Mutations in a nanobody directed at a histidine phosphatase family protein

The starting design was a 122-residue nanobody (VHH) modelled against a histidine phosphatase family protein from Cellvibrionales. No experimental measurements were involved, so all structures and binding effects are computational predictions. Residues are numbered sequentially along each chain, without an antibody numbering scheme.

Target sequence: MQDLMKQKLRNTYFAMRHGQSEANVAGIIASDPAIGCQQYGLTETGKQQVSTSVQNSSDLGNGVRIMSSDFLRTKETAEIVHSVLKAQNPVQYTKELRERFFGDLNGQSDQHYQDVWNLDQQNADHREYDVESANQVVVRASALIQQLEKQFTNEVFLLVAHGDVLQLLQTWFQNVPASQHRELPHLSTAEIRCLNN

Starting nanobody sequence: QVQLVETGGGLVQAGGSLRLSCAASGNTSGIYIMGWYRQAPGKQRELVAAISTDGYAVYADSVQGRFTISRDNAKNAVYLQMNSLTPEDTAVYFCNARVKRGRDDDLYYQYWGQGTQVTVSS

Structure prediction before any mutation:
Amino acid sequence: MQDLMKQKLRNTYFAMRHGQSEANVAGIIASDPAIGCQQYGLTETGKQQVSTSVQNSSDLGNGVRIMSSDFLRTKETAEIVHSVLKAQNPVQYTKELRERFFGDLNGQSDQHYQDVWNLDQQNADHREYDVESANQVVVRASALIQQLEKQFTNEVFLLVAHGDVLQLLQTWFQNVPASQHRELPHLSTAEIRCLNN
Amino acid sequence: QVQLVETGGGLVQAGGSLRLSCAASGNTSGIYIMGWYRQAPGKQRELVAAISTDGYAVYADSVQGRFTISRDNAKNAVYLQMNSLTPEDTAVYFCNARVKRGRDDDLYYQYWGQGTQVTVSS
Repeated sequence: MQDLMKQKLRNTYFAMRHGQSEANVAGIIASDPAIGCQQYGLTETGKQQVSTSVQNSSDLGNGVRIMSSDFLRTKETAEIVHSVLKAQNPVQYTKELRERFFGDLNGQSDQHYQDVWNLDQQNADHREYDVESANQVVVRASALIQQLEKQFTNEVFLLVAHGDVLQLLQTWFQNVPASQHRELPHLSTAEIRCLNN
Repeated sequence: QVQLVETGGGLVQAGGSLRLSCAASGNTSGIYIMGWYRQAPGKQRELVAAISTDGYAVYADSVQGRFTISRDNAKNAVYLQMNSLTPEDTAVYFCNARVKRGRDDDLYYQYWGQGTQVTVSS
């Protein structure tokens, strides 16, 4: 029944990945909220990416409801969007949009993402390296959508978040297994994409 | 293919300075981040500093305030000014370049120089 409720969504959902961050330039995994909520904000390139992306969007106006992860890089992204669009609604922050937690790999090379993604393809419930499983991420990210569907109708939401959580949320919108998340189109930094057209 | 050549390593007394240089050649059009890594004997290679094409630099905590990375985009060169050196800075220093892999900006190819030895005597 979850698939039928998902297909009858009453609101429009856009995803936005944060702009280039200091962690991206360093080439490290920064998925621990204890660090990511306070450190690794946007680079100047990242701020410009966000401004340009939202200025070029024809689908978002000042009525948008912005939901954001509480990591520093997503907070900074969401606040630029809010300012550029002159949004009437305040940004709302949620832990449900946090980046996937990469456990023991935090602070290590982002080349290790592929090690986790290869295992995801075999088992979306795996927790190797003490990571949050792909299925766990889908559960929390989709719970936010289900909550918004109960509270709102005919609204436009912008979900400001991270690469893995948005990749995995796309599997829920498209009704495919979380193990297939790397088969879906990747979101670039600052990219805006409609999730439910 | 990208080739990277480091210069400027050597022996220096504690408290001294060195300037490392790295020039990239070959197919350099896709390089978007350049940086320096180091590897001490018995340790894993670690980031020292990285710099984007627009000049935004990041540093390891252990070198913050002492080292400065800079970049000359026209020459495809990156530099590391190393001040207030200590024996713990002794390592082989490697130049690094990242080239975007197609349309996926979370995936990239890395290219490495052969390394240049920096030795800081106590």

The binder's Ile33 (CDR1), Leu47 (framework), Ala50 and Val58 (CDR2) lay against a helical patch around target Val25 and Ala26, whose backbone accepted hydrogen bonds from Arg98 (CDR3). CDR2 also reached target Glu22, Thr43 and Thr45. Further along CDR3, Asp104 and Asp106 formed salt bridges with target Arg182 and Arg17, respectively, while Leu107 rested on target Trp117 and Tyr108 on target Asp110 and Gln111. Each step mutated the running best and was compared with it.

In step 1, once Asp105 to Asn was introduced in CDR3, the binder was predicted to become far weaker. Asp105 had rested on target Ser188 and hydrogen-bonded to Thr189. Asparagine keeps the shape but removes the charge, and the variant could not be placed reliably, so its contacts were unknown. The starting design was kept.

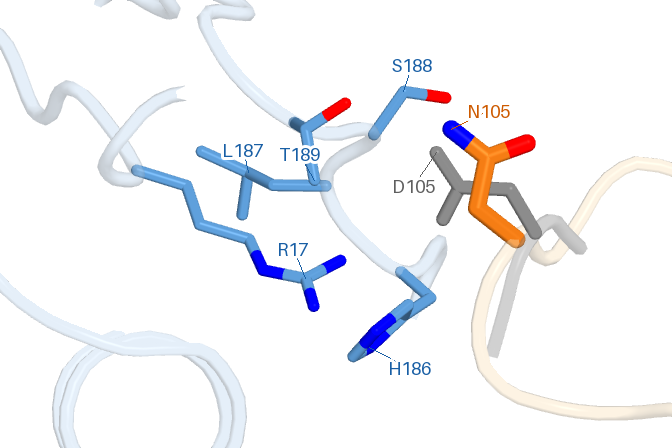
Asp105 to Asn near target His186, Ser188 and Thr189, with the old side chain in gray, the new one in orange and target residues in blue. Only one of the repeated predictions is pictured each time, with dashes for its possible hydrogen bonds; the discussion ignores those that don't recur across predictions.

Step 2 changed Asp104 to Gln and Gln110 to Ser, both in CDR3, and predicted affinity fell far below the running best. Gln104 still lay against target His186 but lost the hydrogen bond to it and the salt bridge to Arg182. Binder position 110 only grazed target Gln111 before and after, which made the lost charge the likelier cause, although it was not tested alone.

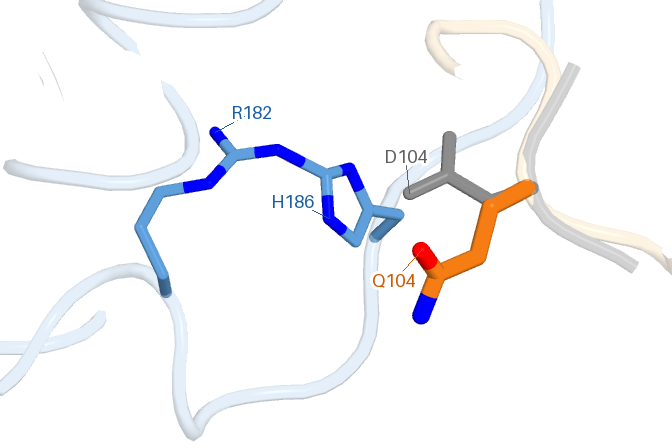
Asp104 to Gln beside target Arg182 and His186.

Step 3 examined Tyr56 to Ser in CDR2 together with Asp105 to Asn, and the result was a predicted gain in binding. Ser56 gave up the tyrosine's contacts with target Glu22, stayed against Thr43 and hydrogen-bonded to the backbone and side chain of Thr45. Asn105 traded the bonds to target Thr189 for one to Ser188. Since Asn105 alone had fared badly, Ser56 made the difference in this background, perhaps because a short hydroxyl side chain could sit close to Thr45. Both mutations were carried forward.

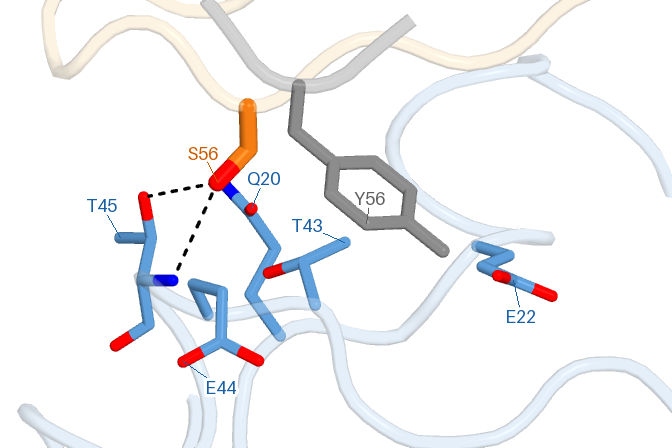
Tyr56 to Ser near target Glu22, Thr43 and Thr45.

With Ala50 to Met, Ser52 to His, Asp54 to Thr and Gln110 to Asn in step 4, the modelled binder became much weaker and had no dependable pose. In CDR2, Ala50 had contacted target Val25, Ser52 had skimmed Gln20 and Thr45, and Asp54 had rested on Thr45. Larger side chains at 50 and 52 may have crowded this surface, but the four effects could not be separated.

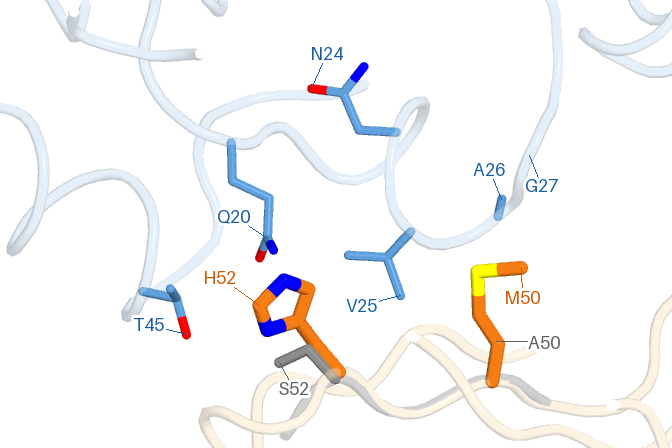
Ala50 to Met and Ser52 to His, laid onto the earlier pose, near target Gln20, Val25 and Thr45.

In step 5, Tyr108 to His left computed affinity greatly diminished. The tyrosine had covered target Asp110 and Gln111 and hydrogen-bonded to Asp110. The smaller histidine ring may have been unable to supply that support in this design, although the variant's position was too uncertain to confirm it.

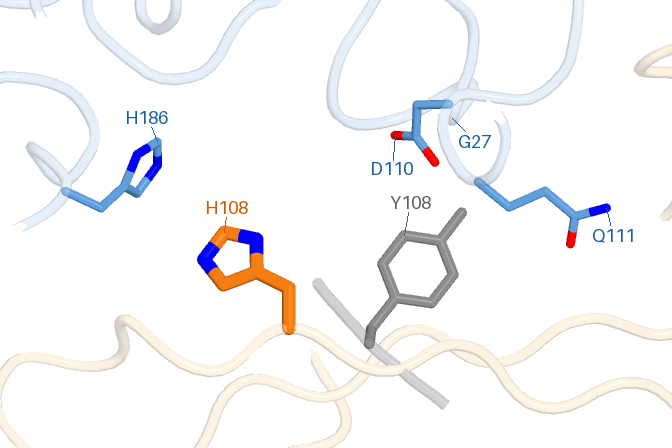
Tyr108 to His near target Asp110 and Gln111.

Step 6 tested Ala50 to Val, Ser52 to Gly, Ser56 to Asp and Asp106 to Ser, and gave a large predicted loss with no credible placement. Ser106 removed the charge paired with target Arg17, while Asp56 put a carboxylate where serine had bonded to target Thr45, near acidic Glu22 and Glu44. Either could have contributed, as could extra bulk against target Val25 or greater flexibility from the glycine.

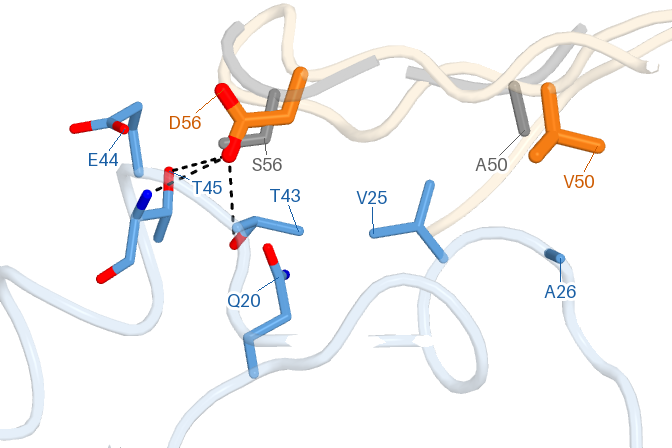
Ser56 to Asp and Ala50 to Val near target Val25, Thr43, Glu44 and Thr45.

When step 7 introduced Ser52 to Tyr, Asp54 to Glu, Asp106 to Glu and Gln110 to Leu, binding was predicted to weaken sharply. The acidic residues that had met target Thr45 and Arg17 kept their charge but grew longer, and a large ring replaced the serine near target Gln20. Poor fit was plausible, but no trustworthy pose emerged to locate the problem.

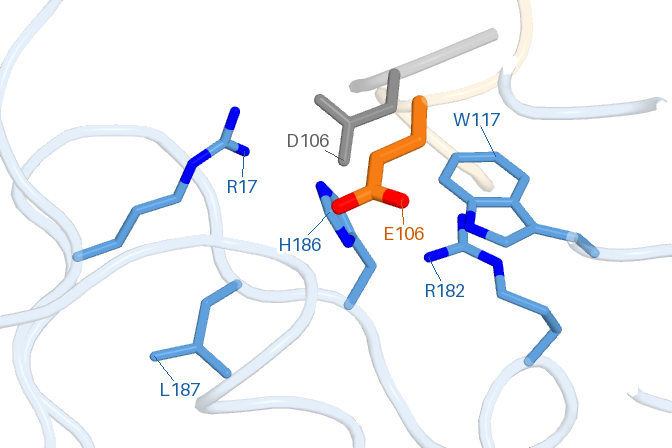
Asp106 to Glu, laid onto the earlier pose, near target Arg17, Arg182 and His186.

Step 8 combined Ser52 to Arg with Asp54 to Lys, and expected affinity dropped far below the running best. Long, positively charged side chains replaced short ones facing the uncharged target residues Gln20 and Thr45. The complex could not be modelled with confidence, and size, charge or both may have been responsible.

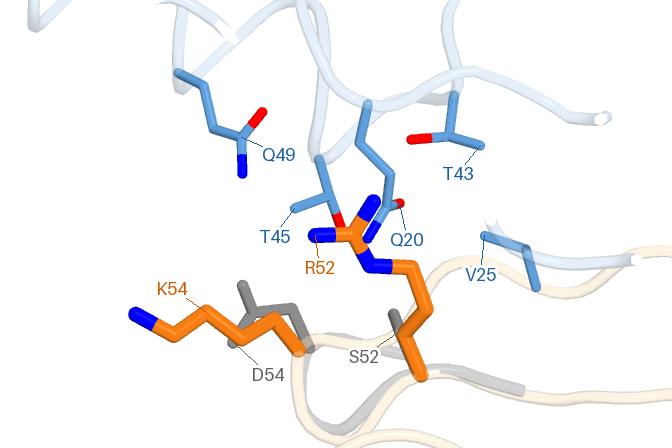
Ser52 to Arg and Asp54 to Lys, laid onto the earlier pose, near target Gln20, Thr43 and Thr45.

For Ser52 to Ile, Ser56 to Thr, Arg101 to Phe and Leu107 to Met in step 9, the result was a large loss in modelled binding. The binder shifted on the target. Ile52 reached target Val25, Thr56 lost its hold on Thr43 and Thr45, and Met107 lay on His186 where leucine had met Gln114 and Trp117. Position 101 had no lasting contact in either form.

Binder Tyr32, Tyr37 and Gln44 gained hydrogen bonds to target Gln20, Ala26 and Gln108, respectively. These apparently did not compensate for the losses, which also included Asp54 from target Thr45 and both Val58 and Arg98 from target Ala26.

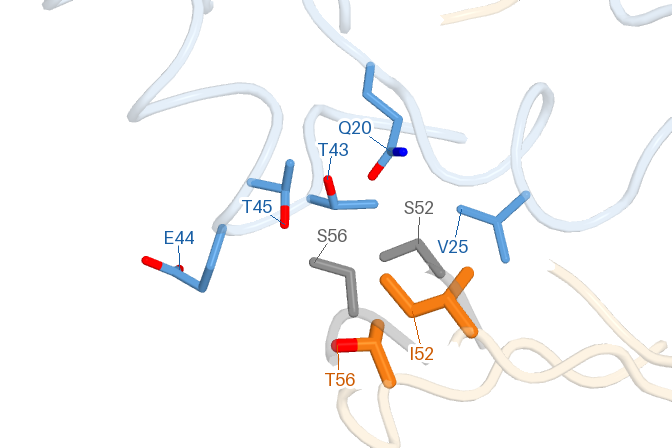
Ser56 to Thr and Ser52 to Ile near target Val25, Thr43 and Thr45.

Once Asp54 to Thr, Asp104 to Gln, Asn105 to Tyr and Asp106 to Asn were introduced in step 10, the binder was computed to be far weaker and had no settled pose. The mutations removed the charges paired with target Arg182 and Arg17, enlarged the residue beside Ser188 and altered the one against Thr45. Loss of the salt bridges was a reasonable explanation, though not an isolated one.

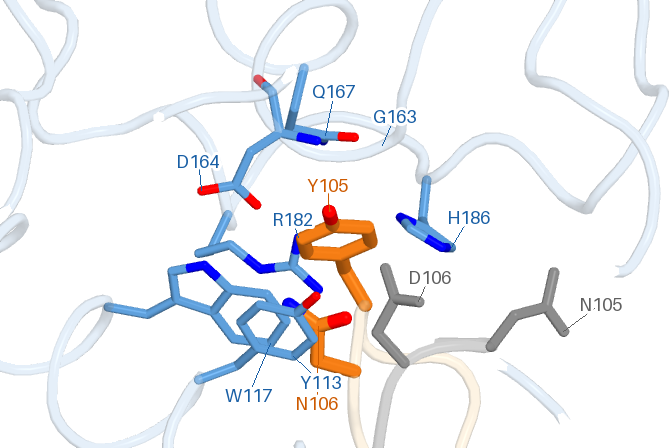
Asn105 to Tyr and Asp106 to Asn, laid onto the earlier pose, near target Trp117, Arg182 and His186.

In step 11, Ile33 to Leu with Asp104 to Ile reduced predicted affinity severely, and the placement was again uncertain. Ile33 had only brushed target Asn24 and Val25, whereas Asp104 had paired with Arg182, which a nonpolar isoleucine cannot do. Every variant that replaced Asp104 had fared poorly, although each carried other mutations too.

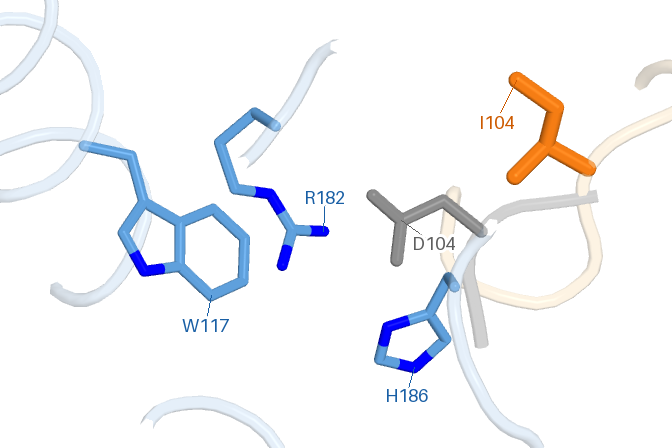
Asp104 to Ile, laid onto the earlier pose, near target Trp117, Arg182 and His186.

Step 12 examined Asp106 to Glu alone and returned a large predicted loss, without a reliable pose. Aspartate had formed a salt bridge with target Arg17, on a strand, and a hydrogen bond with His186, in a loop. Glutamate has the same charge and one more methylene group, so the site appeared to require a particular reach as well.

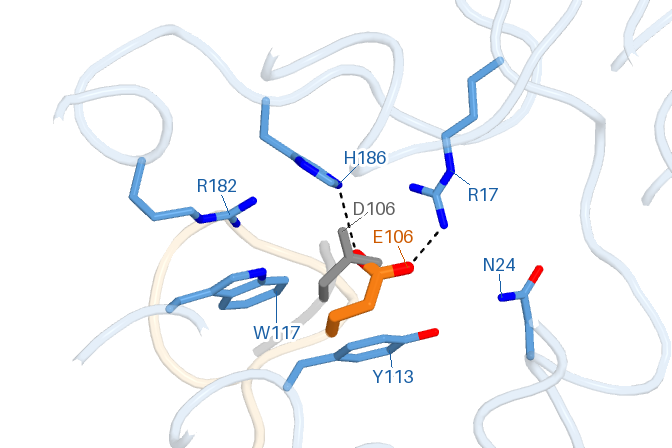
Asp106 to Glu near target Arg17 and His186.

After step 13 introduced Ile33 to Tyr, Met34 to Leu, Tyr108 to His and Tyr109 to Asp, the binder was predicted to become tighter. Tyr33 packed against target Asn24 and Val25, which isoleucine had only brushed. His108 kept just a light touch on target Asp110 and Gln111, while binder Gln110 settled against Gln111 and Arg98 lost its bond to the target Ala26 backbone. Positions 34 and 109 made no persistent contact before or after.

Because His108 alone had been unfavorable, the accompanying mutations evidently offset or altered its effect. The broader surface of Tyr33 was a plausible contributor, but was not isolated. All four mutations were carried forward.

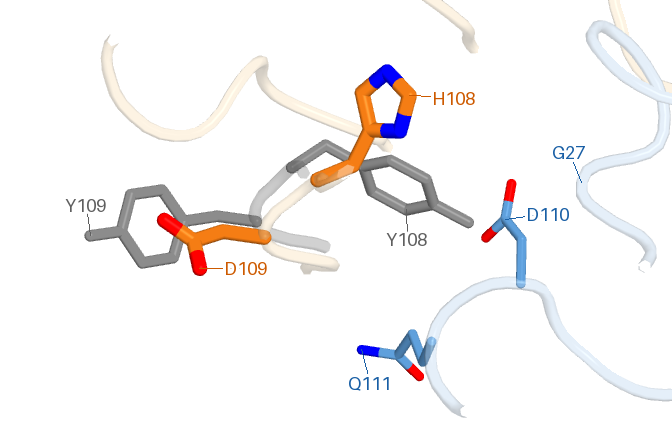
Tyr108 to His and Tyr109 to Asp, shown with target Gly27, Asp110 and Gln111.

In step 14, Tyr32 to Glu in CDR1 improved computed affinity over the running best and was kept. Neither side chain made a steady contact with the target, so the contacts did not explain the result.

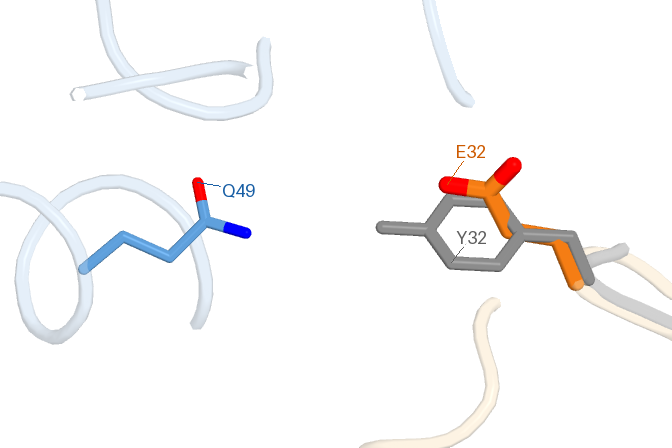
Tyr32 to Glu, shown with target Gln49.

Step 15 tested Ser56 to Ile with Val58 to Ile, and the outcome was a loss in predicted binding. Ile58 kept valine's contacts with target Glu22, Val25 and Ala26. Ile56 lay against target Thr43 and Thr45 but lost the hydrogen bonds to Thr45, suggesting that nonpolar contact was a poor substitute. Binder Tyr33 also slipped off target Asn24 and Asp54 off Thr45, while Gln110 gained a hydrogen bond to target Ser109.

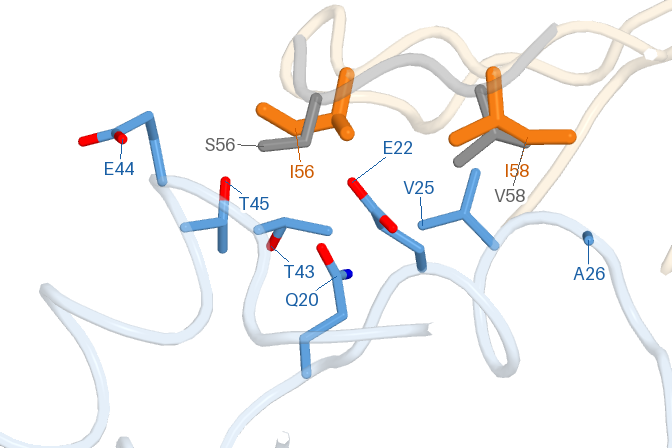
Ser56 to Ile and Val58 to Ile near target Glu22, Val25, Thr43 and Thr45.

With Asp54 to His, Ser56 to Pro, Val58 to Leu and Gln110 to Phe in step 16, the binder was expected to be far weaker and could not be positioned confidently. Proline lacks the hydroxyl and backbone NH that serine could offer target Thr45, and phenylalanine could not reproduce the hydrogen bond Gln110 by then made to target Gln111. Bulkier residues against target Thr45 and Val25 may have added to the loss.

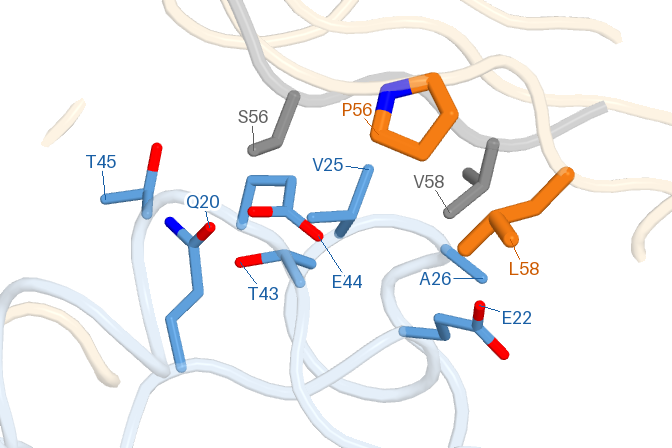
Val58 to Leu and Ser56 to Pro near target Glu22, Val25, Ala26 and Thr45.

The best design overall came from step 14. It had a confidently modelled interface and was predicted to bind far better than the start. It carried Tyr32 to Glu, Ile33 to Tyr, Met34 to Leu, Tyr56 to Ser, Asp105 to Asn, Tyr108 to His and Tyr109 to Asp.

Final nanobody sequence: QVQLVETGGGLVQAGGSLRLSCAASGNTSGIEYLGWYRQAPGKQRELVAAISTDGSAVYADSVQGRFTISRDNAKNAVYLQMNSLTPEDTAVYFCNARVKRGRDNDLHDQYWGQGTQVTVSS

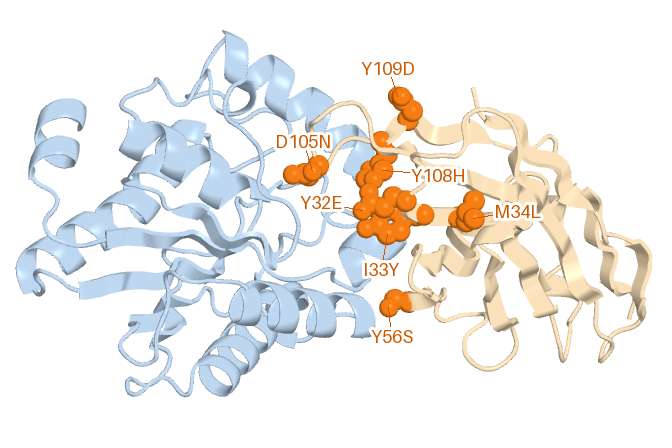
The whole final complex, with the target in pale blue, the binder in pale orange and side chains that differ from the start as orange spheres.

The predictions favored a binder that covered target Asn24 to Ala26 with aromatic Tyr33 and nonpolar Leu47, Ala50 and Val58, with Arg98 bonding to the backbone there. Near target Thr43 and Thr45, they favored short polar side chains, particularly Ser56, alongside Ser52 and Asp54. In CDR3, they favored aspartates at 104 and 106 for target Arg182 and Arg17, hydrophobic Leu107 against target Gln114 and Trp117, and amides at 105 and 110 for the target's His186 to Ser188 loop and Gln111, respectively.

The clearest change to avoid was lengthening Asp106. Variants that neutralized Asp104 or Asp106, enlarged positions 50, 52 or 54, or replaced Ser56 were also disfavored, though only as combinations. Asn105 and His108 were each unfavorable alone, and the predictions supported them only with their accompanying mutations.